# Antibody variants against the monooxygenase YcnE

The target is the monooxygenase YcnE from Methanimicrococcus, possibly a single domain of it. The site comprises a helical surface, the loop that follows it and adjoining strands.

Target sequence: MLIVNAVIKIKPGTEKEFLEKVQPLITASRKDEGCLSYALFKSTEEENSFMMIEQWENPEMLEKHSQQPHYLKFGEDAGPLMAAELSIQAYPVAD

Starting antibody Fv: VH: QITLKESGPTLVKPTQTLTLTCTFSGFSSGFFQIPASWIRQPPGKALEWLASIFIIDYKSYNPSLKSRLTVTKDTSKNQVVLTMTNMDPVDTATYYCARIYMLYFDYWGQGTLVTVSS VL: DIQMTQSPSSLSTSVGDRVTITCRASQDIKNELAWYQQKPGKAPKLLIYDATSLQSGVASRFSGSGSGTDFTFTISSLQPEDVATYFCQQRRLFRWTFGQGTKLEIK

Predicted structure:
């Protein structure tokens, strides 16, 4: 099992557009092969800061997810809204 | 205007190690880490996939060449680096880097010819 | 590894002719196949992905068909600028293999 924390930092004033663009990603990603969980969280302490917390069966399922149309489309739509590079931390967990 | 550019030596001697760098430009630097592949083509011959690197440093190698290949990336520089050990004259080829998109190669560099001769 | 076999290895035909190139996979690859065009001295250009889908900016005279193990690439009416080598590529299992290519020339 793989736990993924993806830190997302967006430009000020873009939250509404970001949340509209990310919802199709979340809905579709939960149906991806090997997805055990997929949820977006907003920081209560830092404005314009979010984390996608994900669980995947293995690293191959995560990489397959990253190549899905819904993932790639979100990357294109969210790119202009980002204030910093996406930070992805992946943690293997014993089964 | 998305571009990829290969850089590195154009001439190496047998047994030497080849190091090639692919530099990406014109891509959004925000959300995506860019997955990339190295592919080579000997003069007049078929394309051969060498190695790929993905978003969490997941790597895939051509099984027939795996012992000779290493692929790494530096996302802060928008670079992907290929290292290939124990070069031989049969490794003379044009080396390309390409972006992986939907598991296909939609953008390619211009390629760099690497000649291996004594 | 999945082997890709193209036919014919070369083809010479006239402007305006219909061109057909075939590609066979050594095992079932579903629709996970692409067609590329490579002009002399240039990098490959993606034309068709997922066996039948036309890449953005590619002329509609290019098309692909097939699934499983047998795939076909078609140019409906050959143009002078279509002189190139064409090859298929499978993308199953994160291990890409290419067909040997078909060199297309104009008489």
């Amino acid at each position: 099992m793989l736990i993924v924390n993806a830190v997302i930092k967006i430009k000020p004033g873009t939250e509404k557009e970001f949340l509209e663009k990310v919802q199709p990603l979340i809905t579709a990603s939960r149906k991806d092969e090997g997805c055990l969980s997929y949820a977006l969280f907003k920081s209560t302490e830092e404005e314009n800061s979010f984390m996608m917390i994900e669980q995947w069966e293995n690293p191959e399922m995560l990489e397959k997810h990253s190549q899905q149309p819904h993932y790639l489309k979100f990357g294109e739509d969210a790119g202009p809204l980002m204030a910093a590079e996406l930070s992805i931390q992946a943690y293997p967990v014993a089964d | 205007q998305i571009t990829l550019k290969e850089s590195g030596p154009t001439l190496v001697k047998p047994t030497q190690t080849l190091t090639l760098t692919c530099t990406f430009s014109g891509f959004s630097s925000g959300f995506f880490q860019i997955p990339a592949s190295w592919i080579r083509q000997p003069p007049g011959k078929a394309l051969e996939w060498l190695a790929s690197i993905f978003i969490i440093d997941y790597k895939s190698y051509n099984p027939s060449l795996k012992s000779r290949l290493t692929v790494t990336k530096d996302t802060s520089k928008n670079q992907v680096v290929l290292t290939m050990t124990n070069m031989d004259p049969v490794d003379t080829a044009t080396y390309y880097c390409a972006r992986i998109y939907m598991l296909y190669f939609d953008y390619w560099g211009q390629g760099t010819l690497v000649t291996v001769s004594s | 590894d999945i082997q890709m076999t193209q036919s014919p290895s070369s083809l010479s035909t006239s402007v305006g002719d219909r061109v057909t190139i075939t590609c066979r996979a050594s095992q079932d690859i579903k629709n996970e196949l692409a067609w590329y065009q490579q002009k002399p001295g240039k990098a490959p250009k993606l034309l068709i992905y997922d066996a039948t889908s036309l890449q953005s900016g590619v002329a509609s005279r290019f098309s692909g068909s097939g699934s499983g193990t047998d795939f076909t690439f078609t140019i409906s009416s050959l143009q002078p600028e279509d002189v190139a080598t064409y090859f298929c590529q499978q993308r199953r299992l994160f291990r890409w293999t290419f067909g040997q290519g078909t060199k297309l020339e104009i008489k």

All structures and effects on binding described here are computed, and none is measured experimentally. Numbering is sequential along each chain. Antibody residues are marked heavy or light, and all others belong to the target.

Initially, CDR-H1 lies against the target between Tyr71 and Leu86, CDR-H2 gathers around Glu63, and CDR-H3 meets Gln67, Leu72 and Glu76. Light Phe94 rests on Glu60, Glu63 and Lys64. Each trial modifies the working design, meaning the best one so far.

## 1. Heavy 28 and 101

With heavy p.Ser28Arg and p.Tyr101Phe, predicted binding is weaker. Heavy Ser28 has no stable contact, whereas heavy Tyr101 lies against Leu72 and hydrogen-bonds to Glu76. Losing the hydroxyl may matter, but the variant cannot be placed reliably on the target, and the starting design stays.

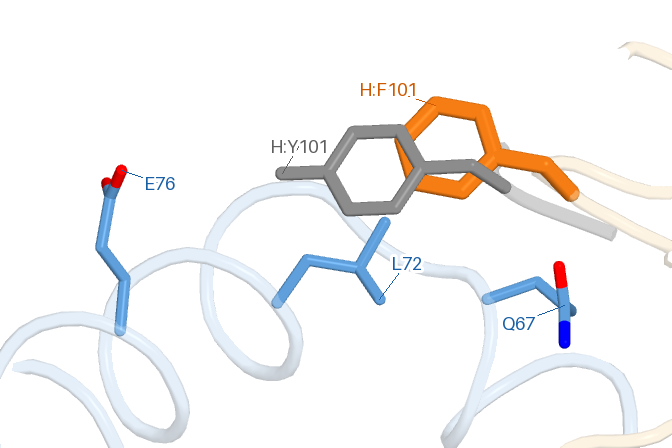
Heavy p.Tyr101Phe is shown near Gln67, Leu72 and Glu76, with the old side chain gray, the new one orange and target residues blue. Here and below, any dashes link polar atoms that lie close in one sampled model; a bond that most other predictions lack is treated as absent in the text.

## 2. Heavy 58 and 101

Heavy p.Tyr58Phe with p.Tyr101Leu is predicted to be severely damaging. The original tyrosines touch Glu63 and Glu76, respectively, and neither new side chain can donate a hydrogen bond to a carboxylate. The resulting pose is uncertain, and both swaps are dropped.

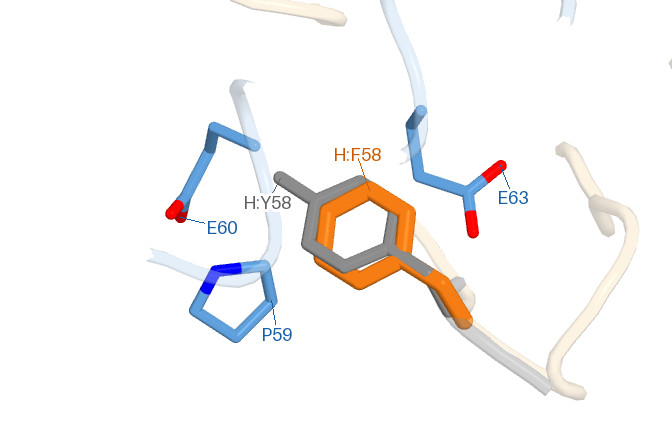
Heavy p.Tyr58Phe appears beside target Pro59, Glu60 and Glu63.

## 3. Heavy 29 and 101

Heavy p.Ser29Leu and p.Tyr101Asn lower predicted affinity and are not kept. Heavy Ser29 has no consistent partner. Asparagine at heavy 101 is polar but may be too short to span Leu72 and Glu76, although no dependable pose is available to check this.

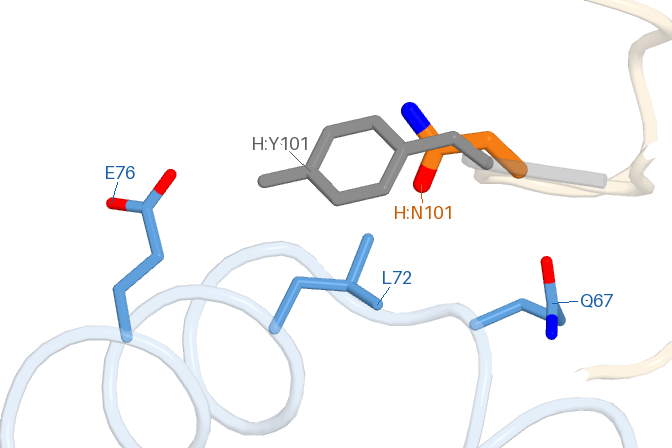
Heavy p.Tyr101Asn is drawn with target Gln67, Leu72 and Glu76.

## 4. Heavy 56 and 58

The variant with heavy p.Ile56Tyr and p.Tyr58Arg is expected to be a weaker binder and is set aside. Heavy Ile56 fits against Leu62 and Ala90 while its backbone bonds to Glu63, which heavy Tyr58 also touches. A ring might crowd the isoleucine's niche, outweighing any attraction between arginine and Glu63, but the new contacts are unresolved.

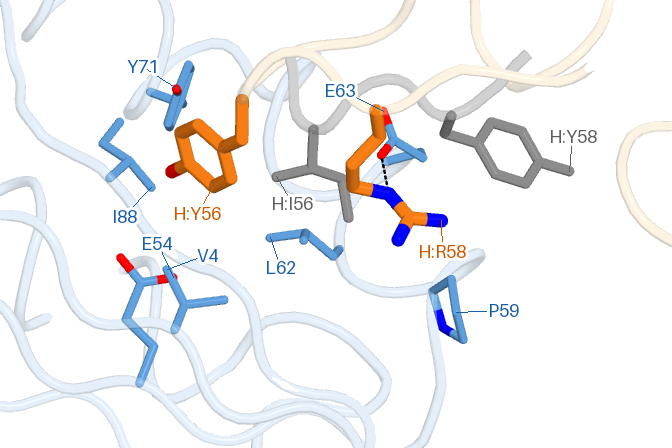
Heavy p.Ile56Tyr and p.Tyr58Arg are shown among target residues including Pro59, Leu62, Glu63 and Ile88.

## 5. Heavy 56 and 101

Heavy p.Ile56Val plus p.Tyr101Ala is predicted to be deleterious. Both swaps shorten side chains, plausibly reducing coverage of Leu62 and Ala90 on one side and Leu72 and Glu76 on the other. No reliable arrangement emerges, and the starting design remains.

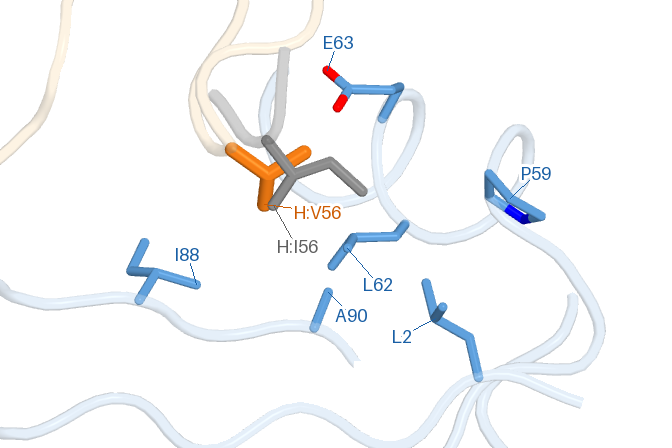
Heavy p.Ile56Val is seen near target Leu62, Glu63, Ile88 and Ala90.

## 6. Heavy 30 and 54

With heavy p.Gly30Leu and p.Phe54Gly, predicted binding is much stronger. Heavy Leu30 keeps the backbone-to-backbone hydrogen bond with Leu86 and adds packing against Met82, Ala84 and Glu85. Heavy Gly54 only grazes Glu63, where the ring used to rest, and heavy Phe32 gains contact with Glu76. Burying leucine against the partly nonpolar loop is a plausible benefit, although the swaps are not tested separately. Both enter the working design.

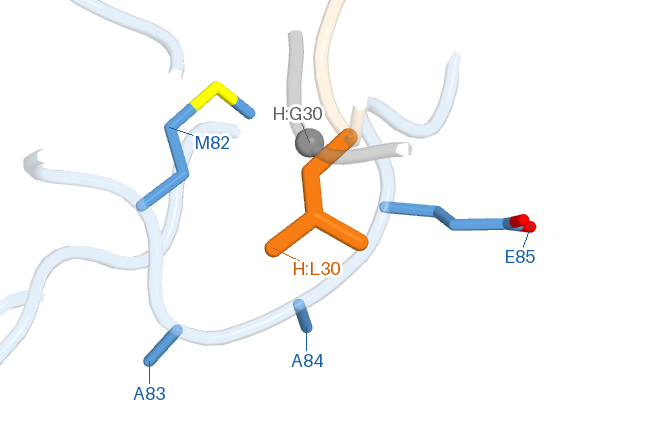
Heavy p.Gly30Leu is shown with target Met82, Ala83, Ala84 and Glu85.

## 7. Heavy 30 and 32

After heavy p.Leu30Gly and p.Phe32Ser, predicted affinity is lower. Heavy Gly30 retains only the backbone bond to Leu86. Heavy 32 trades packing against Leu72, Gly75 and Glu76 for a hydrogen bond to Glu85, and heavy Phe31 loses Tyr71. The polar contact apparently cannot repay the lost burial, and neither swap is kept.

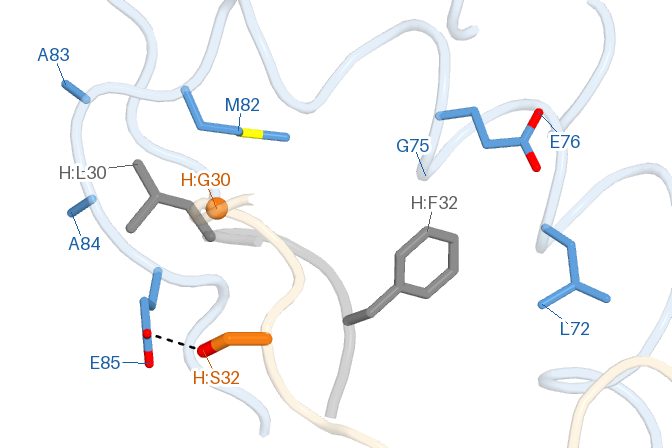
Heavy p.Leu30Gly and p.Phe32Ser appear with target Leu72, Gly75, Glu76 and Met82 through Glu85.

## 8. Heavy 31 and 103

Heavy p.Phe31Tyr and p.Leu103His are predicted to be highly deleterious together and are discarded. Heavy Phe31 sits among Tyr71, Phe74, Gly75, Met82 and Leu86, a largely hydrophobic setting where a hydroxyl could be costly. Heavy Leu103 holds Gln67 through packing and a backbone hydrogen bond, which histidine might disturb. The variant's placement is too uncertain to distinguish these explanations.

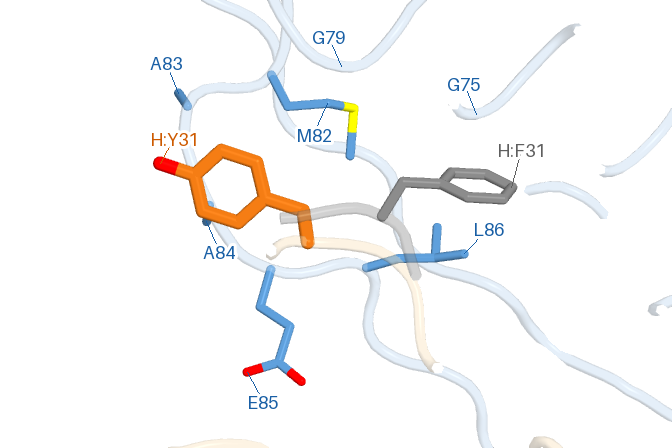
Heavy p.Phe31Tyr is drawn near target Gly75, Gly79 and Met82 through Leu86.

## 9. Heavy 30 and light 94

Heavy p.Leu30Gly with light p.Phe94Leu is expected to give a weaker binder. Heavy 30 loses its loop packing and Leu86 bond, merely brushing Glu85, while heavy Phe32 leaves Leu72 and Glu76. Light Leu94 still meets Glu60, Glu63 and Lys64, which suggests that the cost lies mainly in CDR-H1. The working design stands.

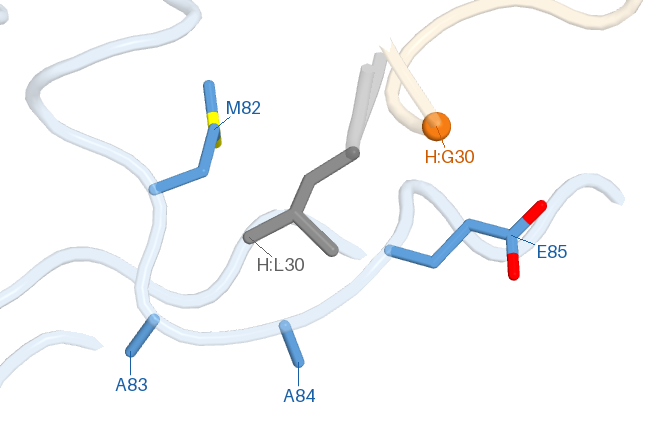
Heavy p.Leu30Gly is shown beside target Met82 through Glu85.

## 10. Heavy 101 and light 94

With heavy p.Tyr101Phe and light p.Phe94Lys, predicted affinity is far lower, so the pair is dropped. Heavy Phe101 keeps Leu72 and adds Pro69. Light Lys94, despite its complementary charge, scarcely reaches Glu60 and gives up the ring's packing against Glu60, Glu63 and Lys64. Heavy Met102 loses its backbone bond to Gln67, and heavy Phe32 loses Glu76. New contacts from heavy Ile2, Ser28 and Pro35 suggest a shifted pose.

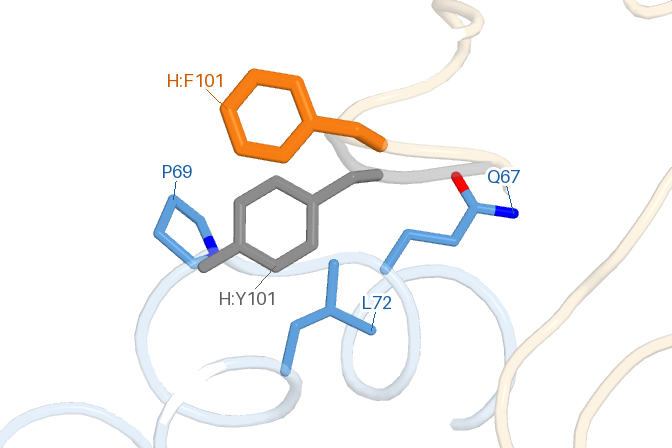
Heavy p.Tyr101Phe appears with target Gln67, Pro69 and Leu72, with the old binder superimposed on the new pose.

## 11. Heavy 35 and light 92

Heavy p.Pro35Val with light p.Arg92Asp is predicted to be highly advantageous, and both join the working design. Heavy Pro35 skims Glu63 and Gln67, valine skims only Gln67, and light 92 has no stable contact in either form. Elsewhere, heavy Ile56 regains its backbone bond to Glu63 and heavy Met102 its packing against Leu72, while light Phe94 loses Glu60. Direct contacts do not explain the gain, which may reflect altered loop conformations.

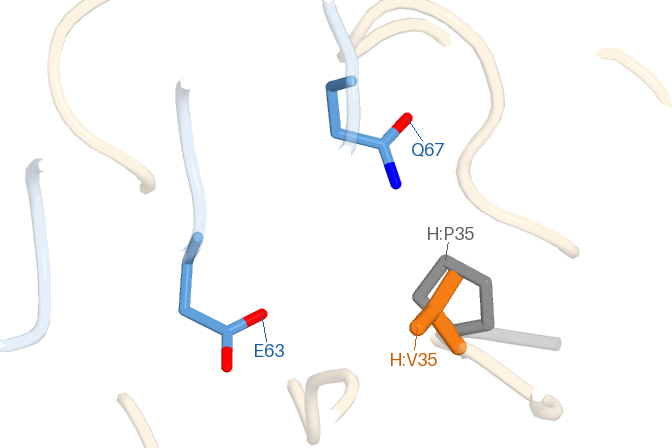
Heavy p.Pro35Val is seen near target Glu63 and Gln67.

## 12. Heavy 55 and 100

Heavy p.Ile55Met and p.Ile100Asn weaken predicted binding and are not retained. Heavy 55 still bonds to Glu63 through its backbone and rests on Ser66, and heavy 100 remains marginal to Gln67. Although light Phe94 recovers Glu60, heavy Ile56 loses Leu62, Ala90 and its Glu63 bond, so the penalty may arise through this neighbour.

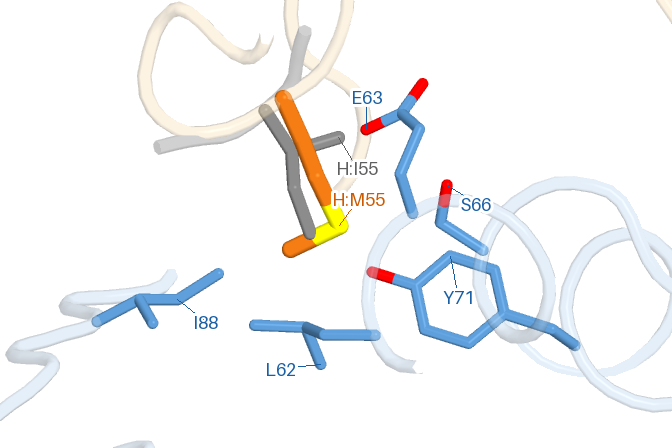
Heavy p.Ile55Met is drawn with target Leu62, Glu63, Ser66, Tyr71 and Ile88.

## 13. Heavy 30 and 54

Combining heavy p.Leu30Ser and p.Gly54Phe is predicted to be damaging. Serine keeps Met82 and the Leu86 backbone bond but loses Ala84 and Glu85. Heavy Phe54 again lies against Glu63, and light Phe94 against Glu60. Reduced loop coverage, the returning bulk at heavy 54, or both could be responsible. The working design is unchanged.

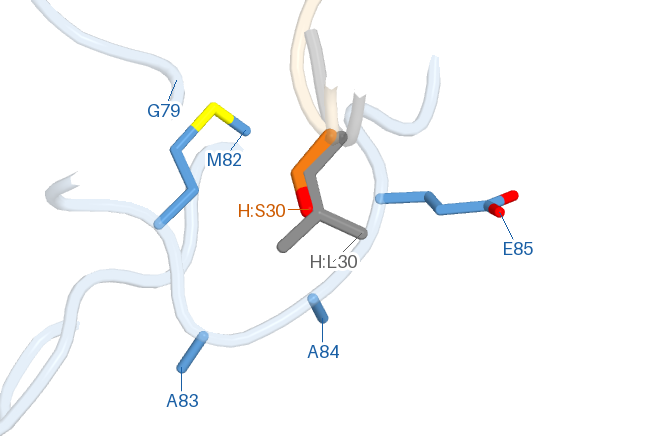
Heavy p.Leu30Ser is shown near target Gly79 and Met82 through Glu85.

## 14. Heavy 30 and 54

With heavy p.Leu30Gly and p.Gly54Phe, predicted affinity is lower, and this reversal of trial 6 is dropped. The Leu86 bond survives, but heavy 30 sheds its loop packing and heavy Phe31 loses Met82. Restored contacts of heavy Phe54 with Glu63 and light Phe94 with Glu60 again appear insufficient.

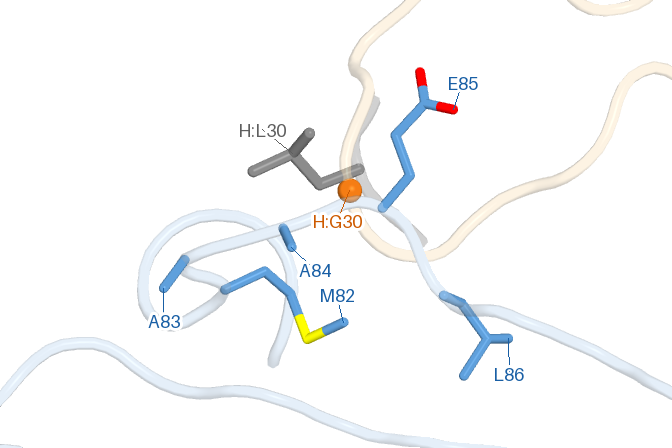
Heavy p.Leu30Gly appears alongside target Met82 through Leu86.

## 15. Heavy 30 and 103

Heavy p.Leu30Gly with p.Leu103Phe is predicted to be roughly neutral, and the working design stays. Heavy Gly30 keeps only the Leu86 bond, heavy Phe31 loses Met82, and heavy Ile56 loses Ala90 and its Glu63 bond. Heavy Phe103 preserves the Gln67 interactions and adds Lys64, while light Phe94 gains Gln67. Broader packing on the helix may offset the losses.

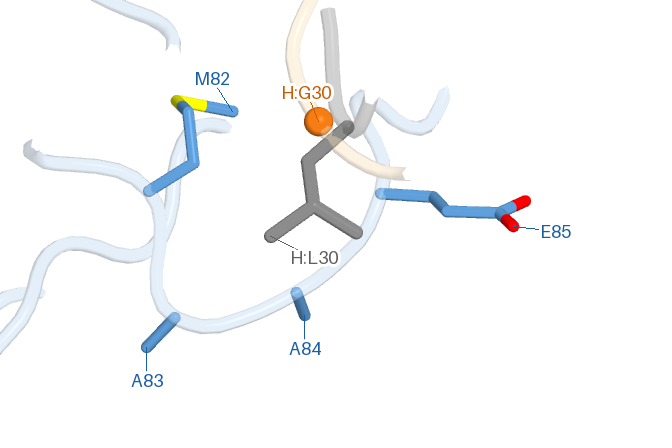
Heavy p.Leu30Gly is drawn beside target Met82, Ala83, Ala84 and Glu85.

## Final design and target preferences

The best design comes from trial 11 and carries heavy p.Gly30Leu, p.Pro35Val and p.Phe54Gly with light p.Arg92Asp. Its predicted binding is much stronger than that of the start, and its interface is modelled with confidence.

Final sequences: VH: QITLKESGPTLVKPTQTLTLTCTFSGFSSLFFQIVASWIRQPPGKALEWLASIGIIDYKSYNPSLKSRLTVTKDTSKNQVVLTMTNMDPVDTATYYCARIYMLYFDYWGQGTLVTVSS VL: DIQMTQSPSSLSTSVGDRVTITCRASQDIKNELAWYQQKPGKAPKLLIYDATSLQSGVASRFSGSGSGTDFTFTISSLQPEDVATYFCQQRDLFRWTFGQGTKLEIK

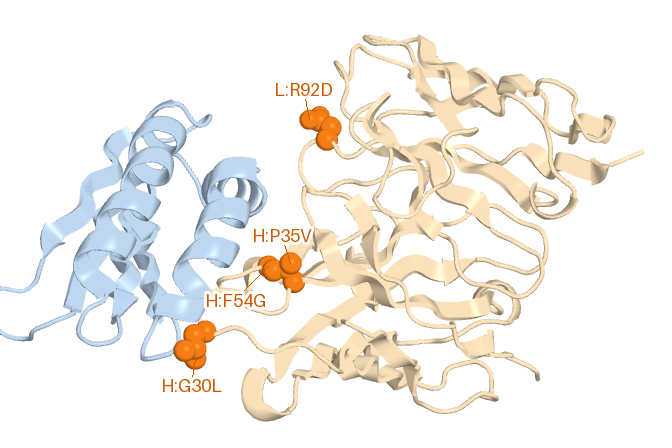
The final complex shows the target in pale blue, the binder in pale orange and side chains that differ from the start as orange spheres.

The predictions favor a hydrophobic CDR-H1, with heavy Leu30 on the Met82 loop, heavy Phe31 among Tyr71, Phe74 and Leu86, and heavy Phe32 across Leu72, Gly75 and Glu76. They also favor backbone hydrogen bonds from heavy 30 to Leu86, heavy Ile55 and Ile56 to Glu63, and heavy Met102 and Leu103 to Gln67, all with nonpolar side chains. Phenylalanine may also serve at heavy 103. Aromatic rings complete the interface: heavy Tyr58 near Glu63, heavy Tyr101 at Leu72 and Glu76, and light Phe94 against Glu63 and Lys64. Heavy Gly54, heavy Val35 and light Asp92 belong to the favored combination despite little or no direct contact.

The predictions generally disfavor combinations that shrink heavy 30 or 32, add polarity at heavy 31 or 103, replace heavy Ile56 or Tyr101, or exchange a contacting ring for a positive charge, even beside target glutamates. Because every swap is made in a pair, these single-position preferences remain inferences.